Q: The target is antibiotic biosynthesis monooxygenase from Actinomycetes, with this sequence: MSAQTRLTLVMVADVAREGVETFQRYEAAVLPLLERHDGRLERRLRTADGQAEVHIVSFGSRAGYDAYIADPERADHRTLLEGVALTQRLLEVIDVGESRSYSSSIP

The starting binder is: QQGRFPFDFRRKTRRFEAAAREILRERQGRPPSREEVEERVAQFLLFNFGADAVEEYRRELRAQ

Predicted structure:
């Protein structure tokens, strides 16, 4: 992974119905901290019932990601997660760049 | 690096395992395997508490 390439992650969360509001409160508190660490929320997607979310996040470097994970202000909110039934998957991904140019050979 | 791991680690990971089991059962329509639960807890710990927490969790699993 080159130092010039952004680190891109996909987070998939599933949260039980009774935890939806609390999880969203947690997100509102911690997602703004991304930009402190050269992080960007590229996409944030949620099911209509709020029980699943997909975030695409990028960082300028792994050091930024590590700093976000370790951010003391983020840590202040972690007790909210103890009160909800929540799972998360974290995928480190590569942008494969297969957005081909539209074909200019039209018959 | 990641020195702020919470006290009562085993109690918390048991709660995280119960939550993962509940959600995975609902999503899959069947009880999840222990390995499925452990992997989801590890991902949760990685993202929210960092790599040191994951390593501690895995150490505990090996000690059982």
């Amino acid at each position: 992974m080159s130092a010039q390439t952004r680190l891109t992650l996909v987070m998939v969360a599933d949260v039980a119905r009774e935890g939806v509001e609390t999880f969203q409160r947690y997100e509102a508190a911690v997602l703004p901290l991304l930009e402190r660490h050269d992080g960007r929320l590229e996409r944030r997607l949620r099911t209509a019932d709020g029980q699943a979310e997909v975030h695409i996040v990028s960082f300028g470097s792994r050091a930024g990601y590590d700093a976000y994970i370790a951010d003391p202000e983020r840590a202040d909110h972690r007790t909210l997660l103890e009160g909800v039934a929540l799972t998360q998957r974290l995928l480190e991904v590569i942008d494969v760049g297969e957005s081909r140019s539209y074909s200019s050979s039209i018959p | 690096q990641q020195g702020r791991f919470p006290f009562d680690f085993r109690r918390k990971t048991r709660r995280f395992e119960a939550a993962a089991r509940e959600i995975l059962r609902e999503r899959q329509g069947r009880p999840p395997s222990r390995e499925e639960v452990e992997e989801r807890v590890a991902q949760f710990l990685l993202f929210n508490f960092g790599a040191d927490a994951v390593e501690e969790y895995r150490r505990e699993l090996r000690a059982q």

A: Every structure and effect on binding here is a model's prediction, and none has been measured.

Q: Do the binder replacements R4L, K12Q and R40Q together strengthen its hold on the target?

A: No, predicted binding gets far weaker. Loop residue 4 loses its hydrogen bond to the target's A70 backbone, and residue 12 in helix 1 loses its salt bridge to target E82. In helix 2, Q40 only grazes target T87 and Q88.

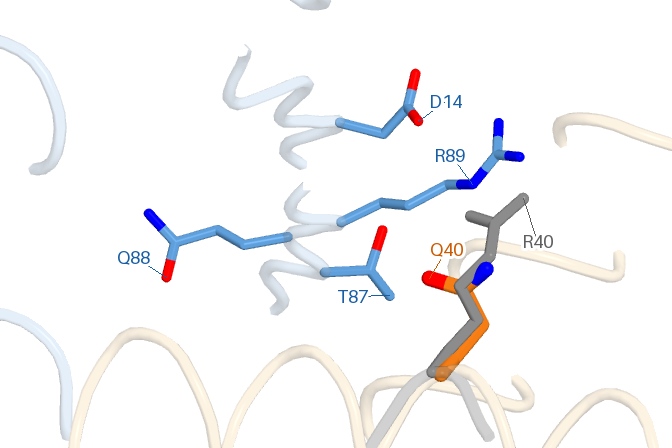
R40Q near target D14, T87, Q88 and R89, with the old side chain gray, the new one orange and target residues blue. Each close-up shows one of several predicted models, with close polar atoms joined by dashes; some don't hold up in repeat predictions, and the text doesn't count them.

Q: Could R40Q alone give a tighter hold?

A: No, the modelled hold is looser. Glutamine removes a like-charge pairing with target R89, lies against T87 and R89, and hydrogen-bonds to the Q88 backbone. These favorable-looking contacts don't explain the loss.

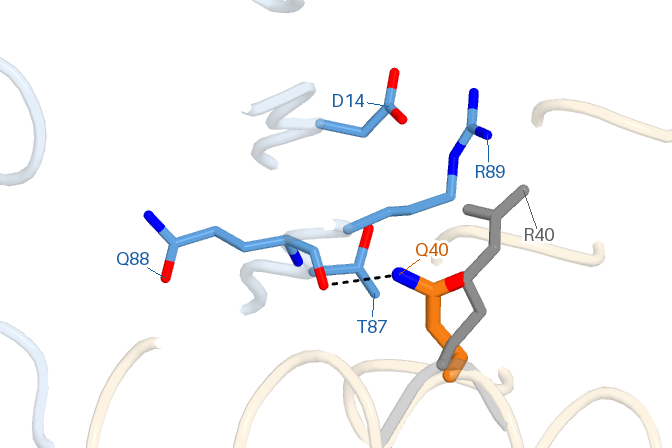
R40Q beside target D14, T87, Q88 and R89.

Q: Is the interaction likely to be reinforced by N48Q, in helix 2?

A: Yes, likely reinforced, and this becomes the working design. Glutamine keeps asparagine's hydrogen bonds to target Y26 and Q88, adds bonds to R78 and, through the backbone, R74, and gives up contact with L81. The longer amide probably reaches this polar cluster more easily.

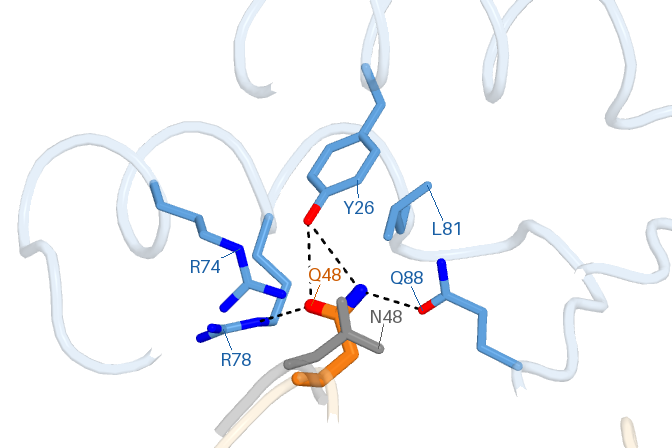
N48Q among target Y26, R74, R78, L81 and Q88.

Q: Does the neighboring F47V make this a better binder?

A: No, it is predicted to be about the same, so F47 stays. Valine loses target I69 but still nestles against M11, Q88 and L90, and the backbone bond to R74 survives. A small hydrophobic group seems sufficient here.

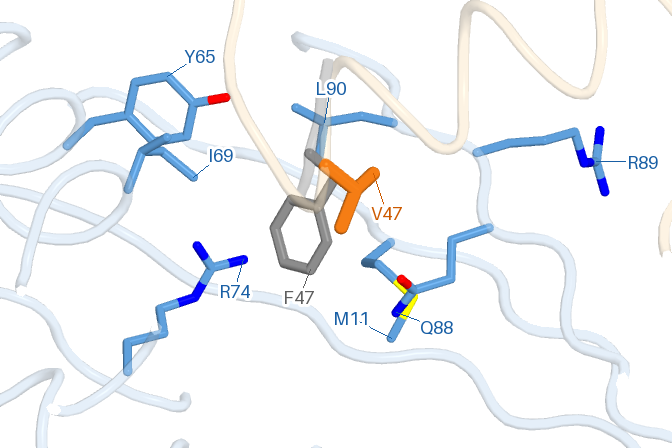
F47V with target M11, I69, R74, Q88 and L90.

Q: With Q48 in place, does an R40Q mutant gain or lose affinity?

A: It loses a great deal of predicted affinity. In this background the binder's R40 forms a salt bridge with target D14 and a hydrogen bond with T87. Losing them may matter, but the mutant cannot be placed reliably on the target.

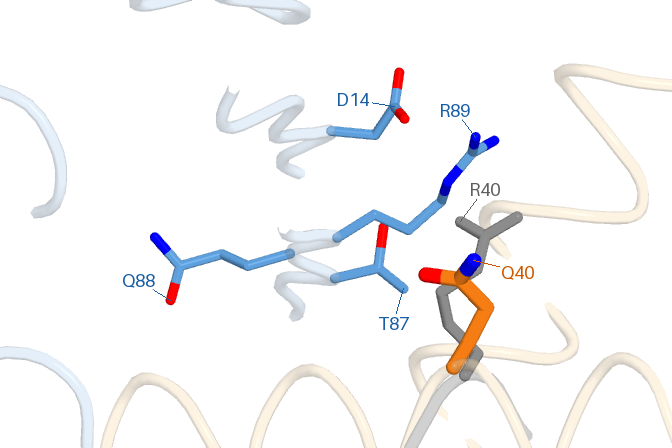
R40Q near target D14, T87, Q88 and R89.

Q: How well does a mutant with R15E, Q48V and F49I bind, compared with the working design?

A: Far less well in the model, which finds no convincing binding position. The binder's R15 only brushed target E82, and F49 rested on R78. Valine cannot make Q48's side-chain hydrogen bonds, a plausible cause, though any of the replacements could contribute.

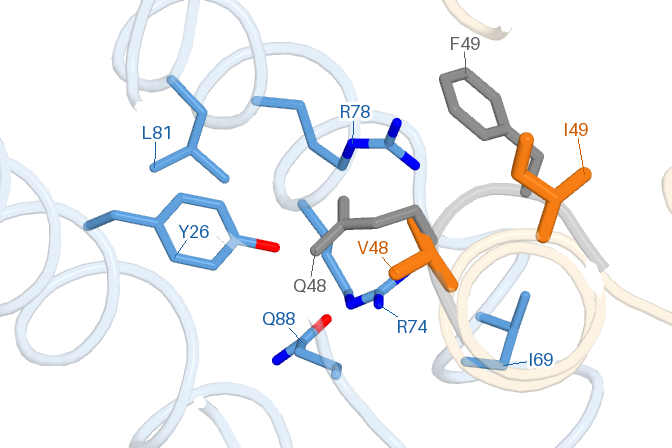
Q48V and F49I with target Y26, R74, R78 and Q88.

Q: Do A19K, E26K and F47Y strengthen binding?

A: No, computed binding is much weaker, and the arrangement becomes uncertain. The binder's A19 sat against target A85, while its E26 hardly reached the target. A long charged lysine at 19, or a hydroxyl in the largely hydrophobic site around 47, may fit poorly.

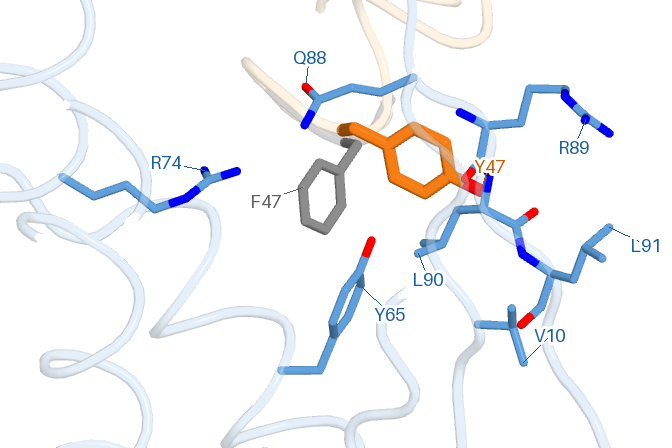
F47Y laid onto the earlier design's pose, near target Y65, R74, Q88 and L90.

Q: Could I23Q, F47Y and Q48I tighten the hold?

A: No, the expected hold is far looser, with no dependable docking. The binder's I23 lay across target D14, A85, L86 and T87. This mutant makes that hydrophobic residue polar, adds the hydroxyl at 47 and removes the amide at 48, so no single cause stands out.

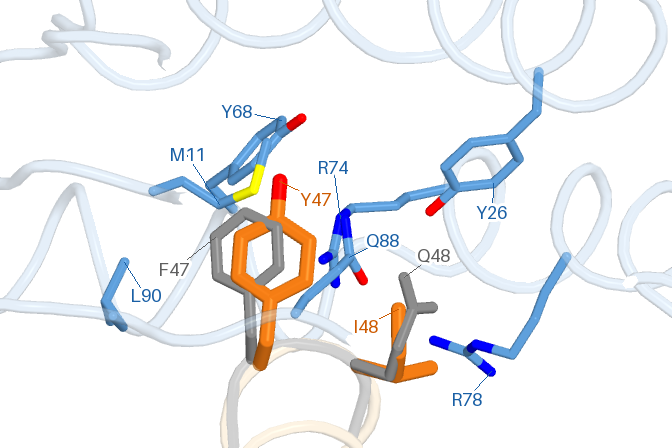
F47Y and Q48I laid onto the earlier design's pose, near target M11, Y26, R78, Q88 and L90.

Q: Are R40Q, F44N and F47V together likely to reinforce the interaction?

A: Yes, likely reinforced, and all three enter the working design. Where F44 leaned on target L86, T87 and Q88, N44 hydrogen-bonds to the L86 and Q88 backbone. Q40 gives up the D14 salt bridge but also bonds to the Q88 backbone, and V47 covers M11 and Q88 through L90. Amides may suit this strand's exposed backbone, outweighing Q48's lost side-chain bonds to target Y26 and R78. R40Q hurt alone and F47V was neutral, so context matters, but F44N's own share is unknown.

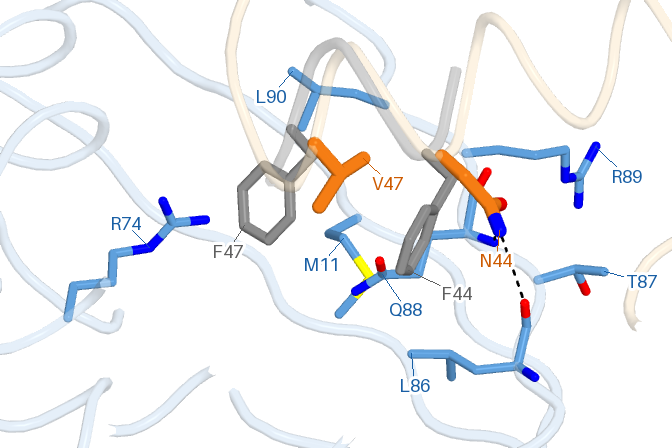
F47V and F44N along target M11, L86, T87, Q88 and L90.

Q: Do R15N, A19L and Q40L make a better binder?

A: No, a much worse one by prediction, lacking any well-defined fit. Asparagine cannot keep the salt bridge R15 now makes with target E82. Leucine adds bulk facing A85 and, at 40, has no side-chain amide to offer the Q88 backbone.

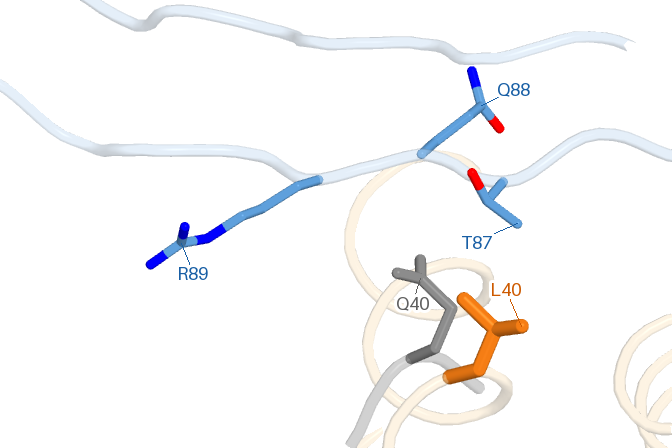
Q40L beside target T87, Q88 and R89.

Q: Does R27E, in helix 1, gain or lose affinity?

A: Neither; predicted affinity is roughly conserved, and R27 stays. Arginine paired with target D14 but sat near the positive R89, whereas glutamate puts a negative charge near D14. That salt bridge apparently contributes little overall.

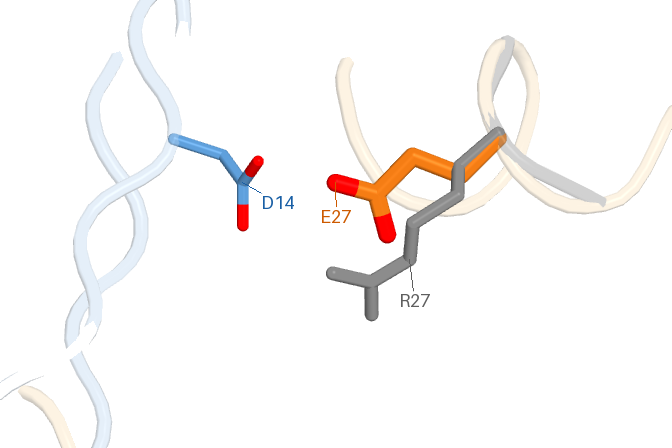
R27E beside target D14.

Q: How does a mutant with R27M, Q48Y and F49W compare with the working design?

A: It is expected to bind far less well, and its placement is unresolved. Since position 27 tolerated charge reversal, suspicion falls on the larger rings, which may crowd target R78 and disrupt the bond from position 48 to Q88.

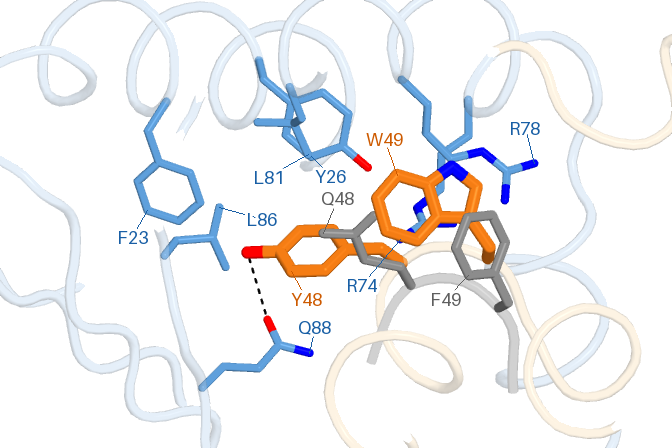
Q48Y and F49W near target Y26, R74, R78 and Q88.

Q: Do K12E, E22R and R27N strengthen the binder's grip?

A: Yes, predicted binding strengthens, and this is the new working design. Residue 12 swaps its salt bridge with target E82 for one with R78. Residue 22, formerly a like charge beside target E18, now forms a salt bridge with it. N27 scarcely meets D14, and Q48 regains its bond to target Y26. Better charge matching is a reasonable explanation, though no replacement is isolated.

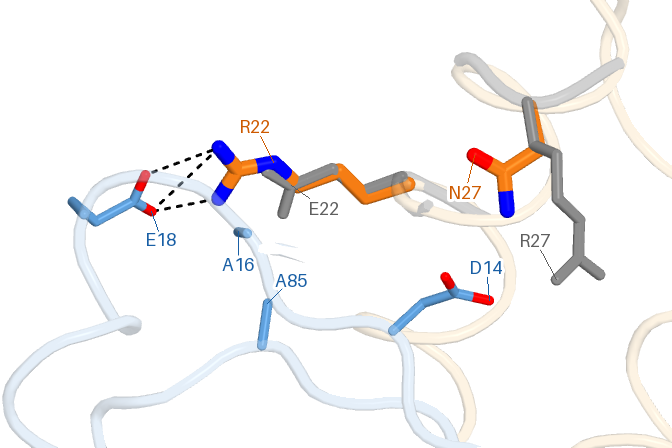
E22R and R27N with target D14, A16, E18 and A85.

Q: Could A20L, Q43L and L46F give a tighter hold?

A: No, a far looser one is predicted, without a trustworthy pose. The binder's A20 skimmed target T87, Q43 bonded to the L90 backbone, and L46 rested on L90. Removing that amide or adding bulk could upset the fit along the strand.

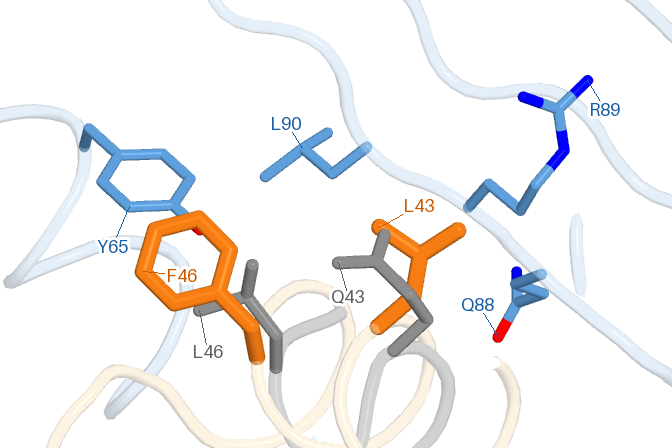
Q43L and L46F laid onto the earlier design's pose, near target Q88, R89 and L90.

Q: Are R15L, R22K and L46W likely to reinforce the interaction?

A: No, it is likely undermined. K22 keeps the salt bridge to target E18, and W46 still touches L90. Leucine at 15, however, loses arginine's hydrogen bonds to the target's L81 and E82 backbone, the clearest change in contacts and a possible cause.

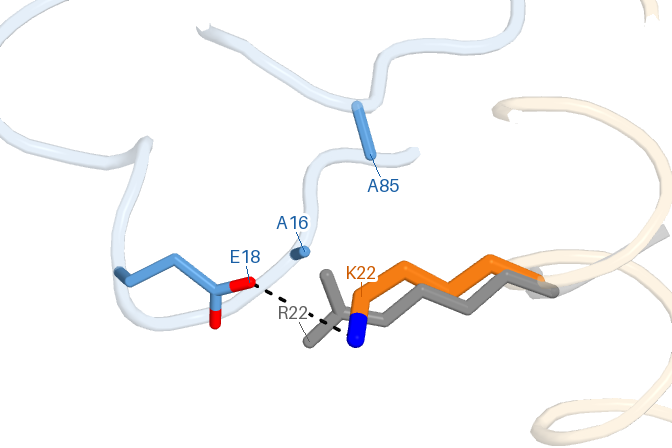
R22K near target A16, E18 and A85.

Q: Does A19M make this a better binder?

A: No, the model makes it a worse one. Methionine still meets target A85, but the binder's R15 loses its contacts with E82, and N44 comes off T87. The larger side chain may nudge its neighbors out of place.

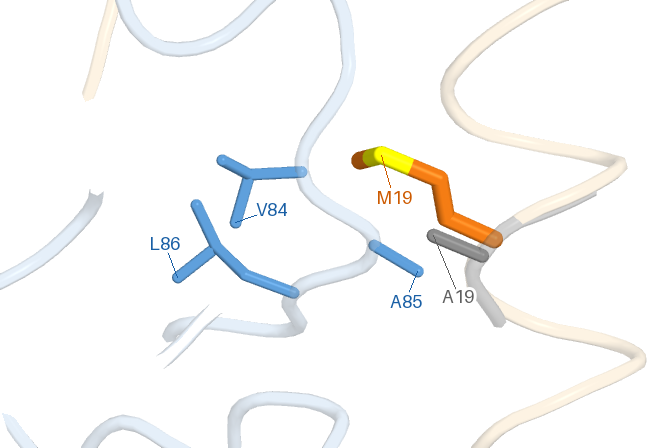
A19M facing target V84, A85 and L86.

Q: Does a mutant with R22E, Q40K and N44F gain or lose affinity?

A: It loses heavily in predicted affinity, and no credible complex emerges. Glutamate would again face the negative target E18, lysine brings positive charge back near R89, and phenylalanine cannot make N44's side-chain bonds to the strand. Their shares cannot be separated.

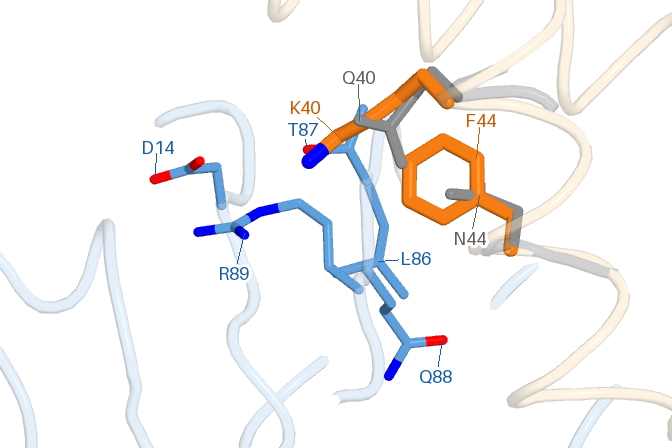
N44F and Q40K laid onto the earlier design's pose, near target D14, L86, T87, Q88 and R89.

Q: Which design comes out best overall?

A: The one carrying K12E, E22R, R27N, R40Q, F44N, F47V and N48Q, with a confidently modelled interface and far better predicted binding than the start: QQGRFPFDFRRETRRFEAAARRILRENQGRPPSREEVEEQVAQNLLVQFGADAVEEYRRELRAQ

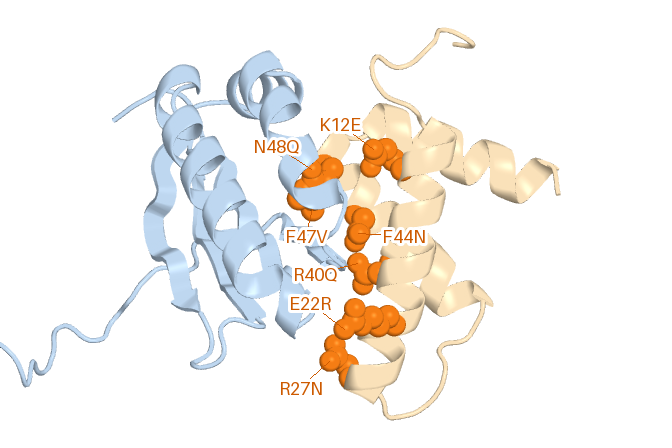
The final complex, with the target pale blue, the binder pale orange and side chains that differ from the start as orange spheres.

Q: What does this target want from a binder?

A: In helix 2, the predictions favor amides at 40, 43 and 44 that bond to the target's backbone from L86 to L90, although Q40 appears in an improvement only alongside N44 and V47. They favor glutamine at 48, reaching target Y26 and Q88. Hydrophobic residues complete this face: leucine at 46 on L90, valine or phenylalanine at 47 against M11 and L90, and phenylalanine at 49 on R78.

In helix 1, they favor a negative residue at 12 facing target R78, a positive one at 22 facing E18, and arginine at 15 near L81 and E82. Position 19 does best as a small alanine against A85, with isoleucine at 23 nearby, while 27 seems tolerant.

The predictions argue against enlarging 19 or introducing Q40 on its own. More tentatively, since those changes came in groups, they also discourage replacing the interface amides with hydrophobic residues, putting tyrosine at 47, and placing a negative charge opposite target E18.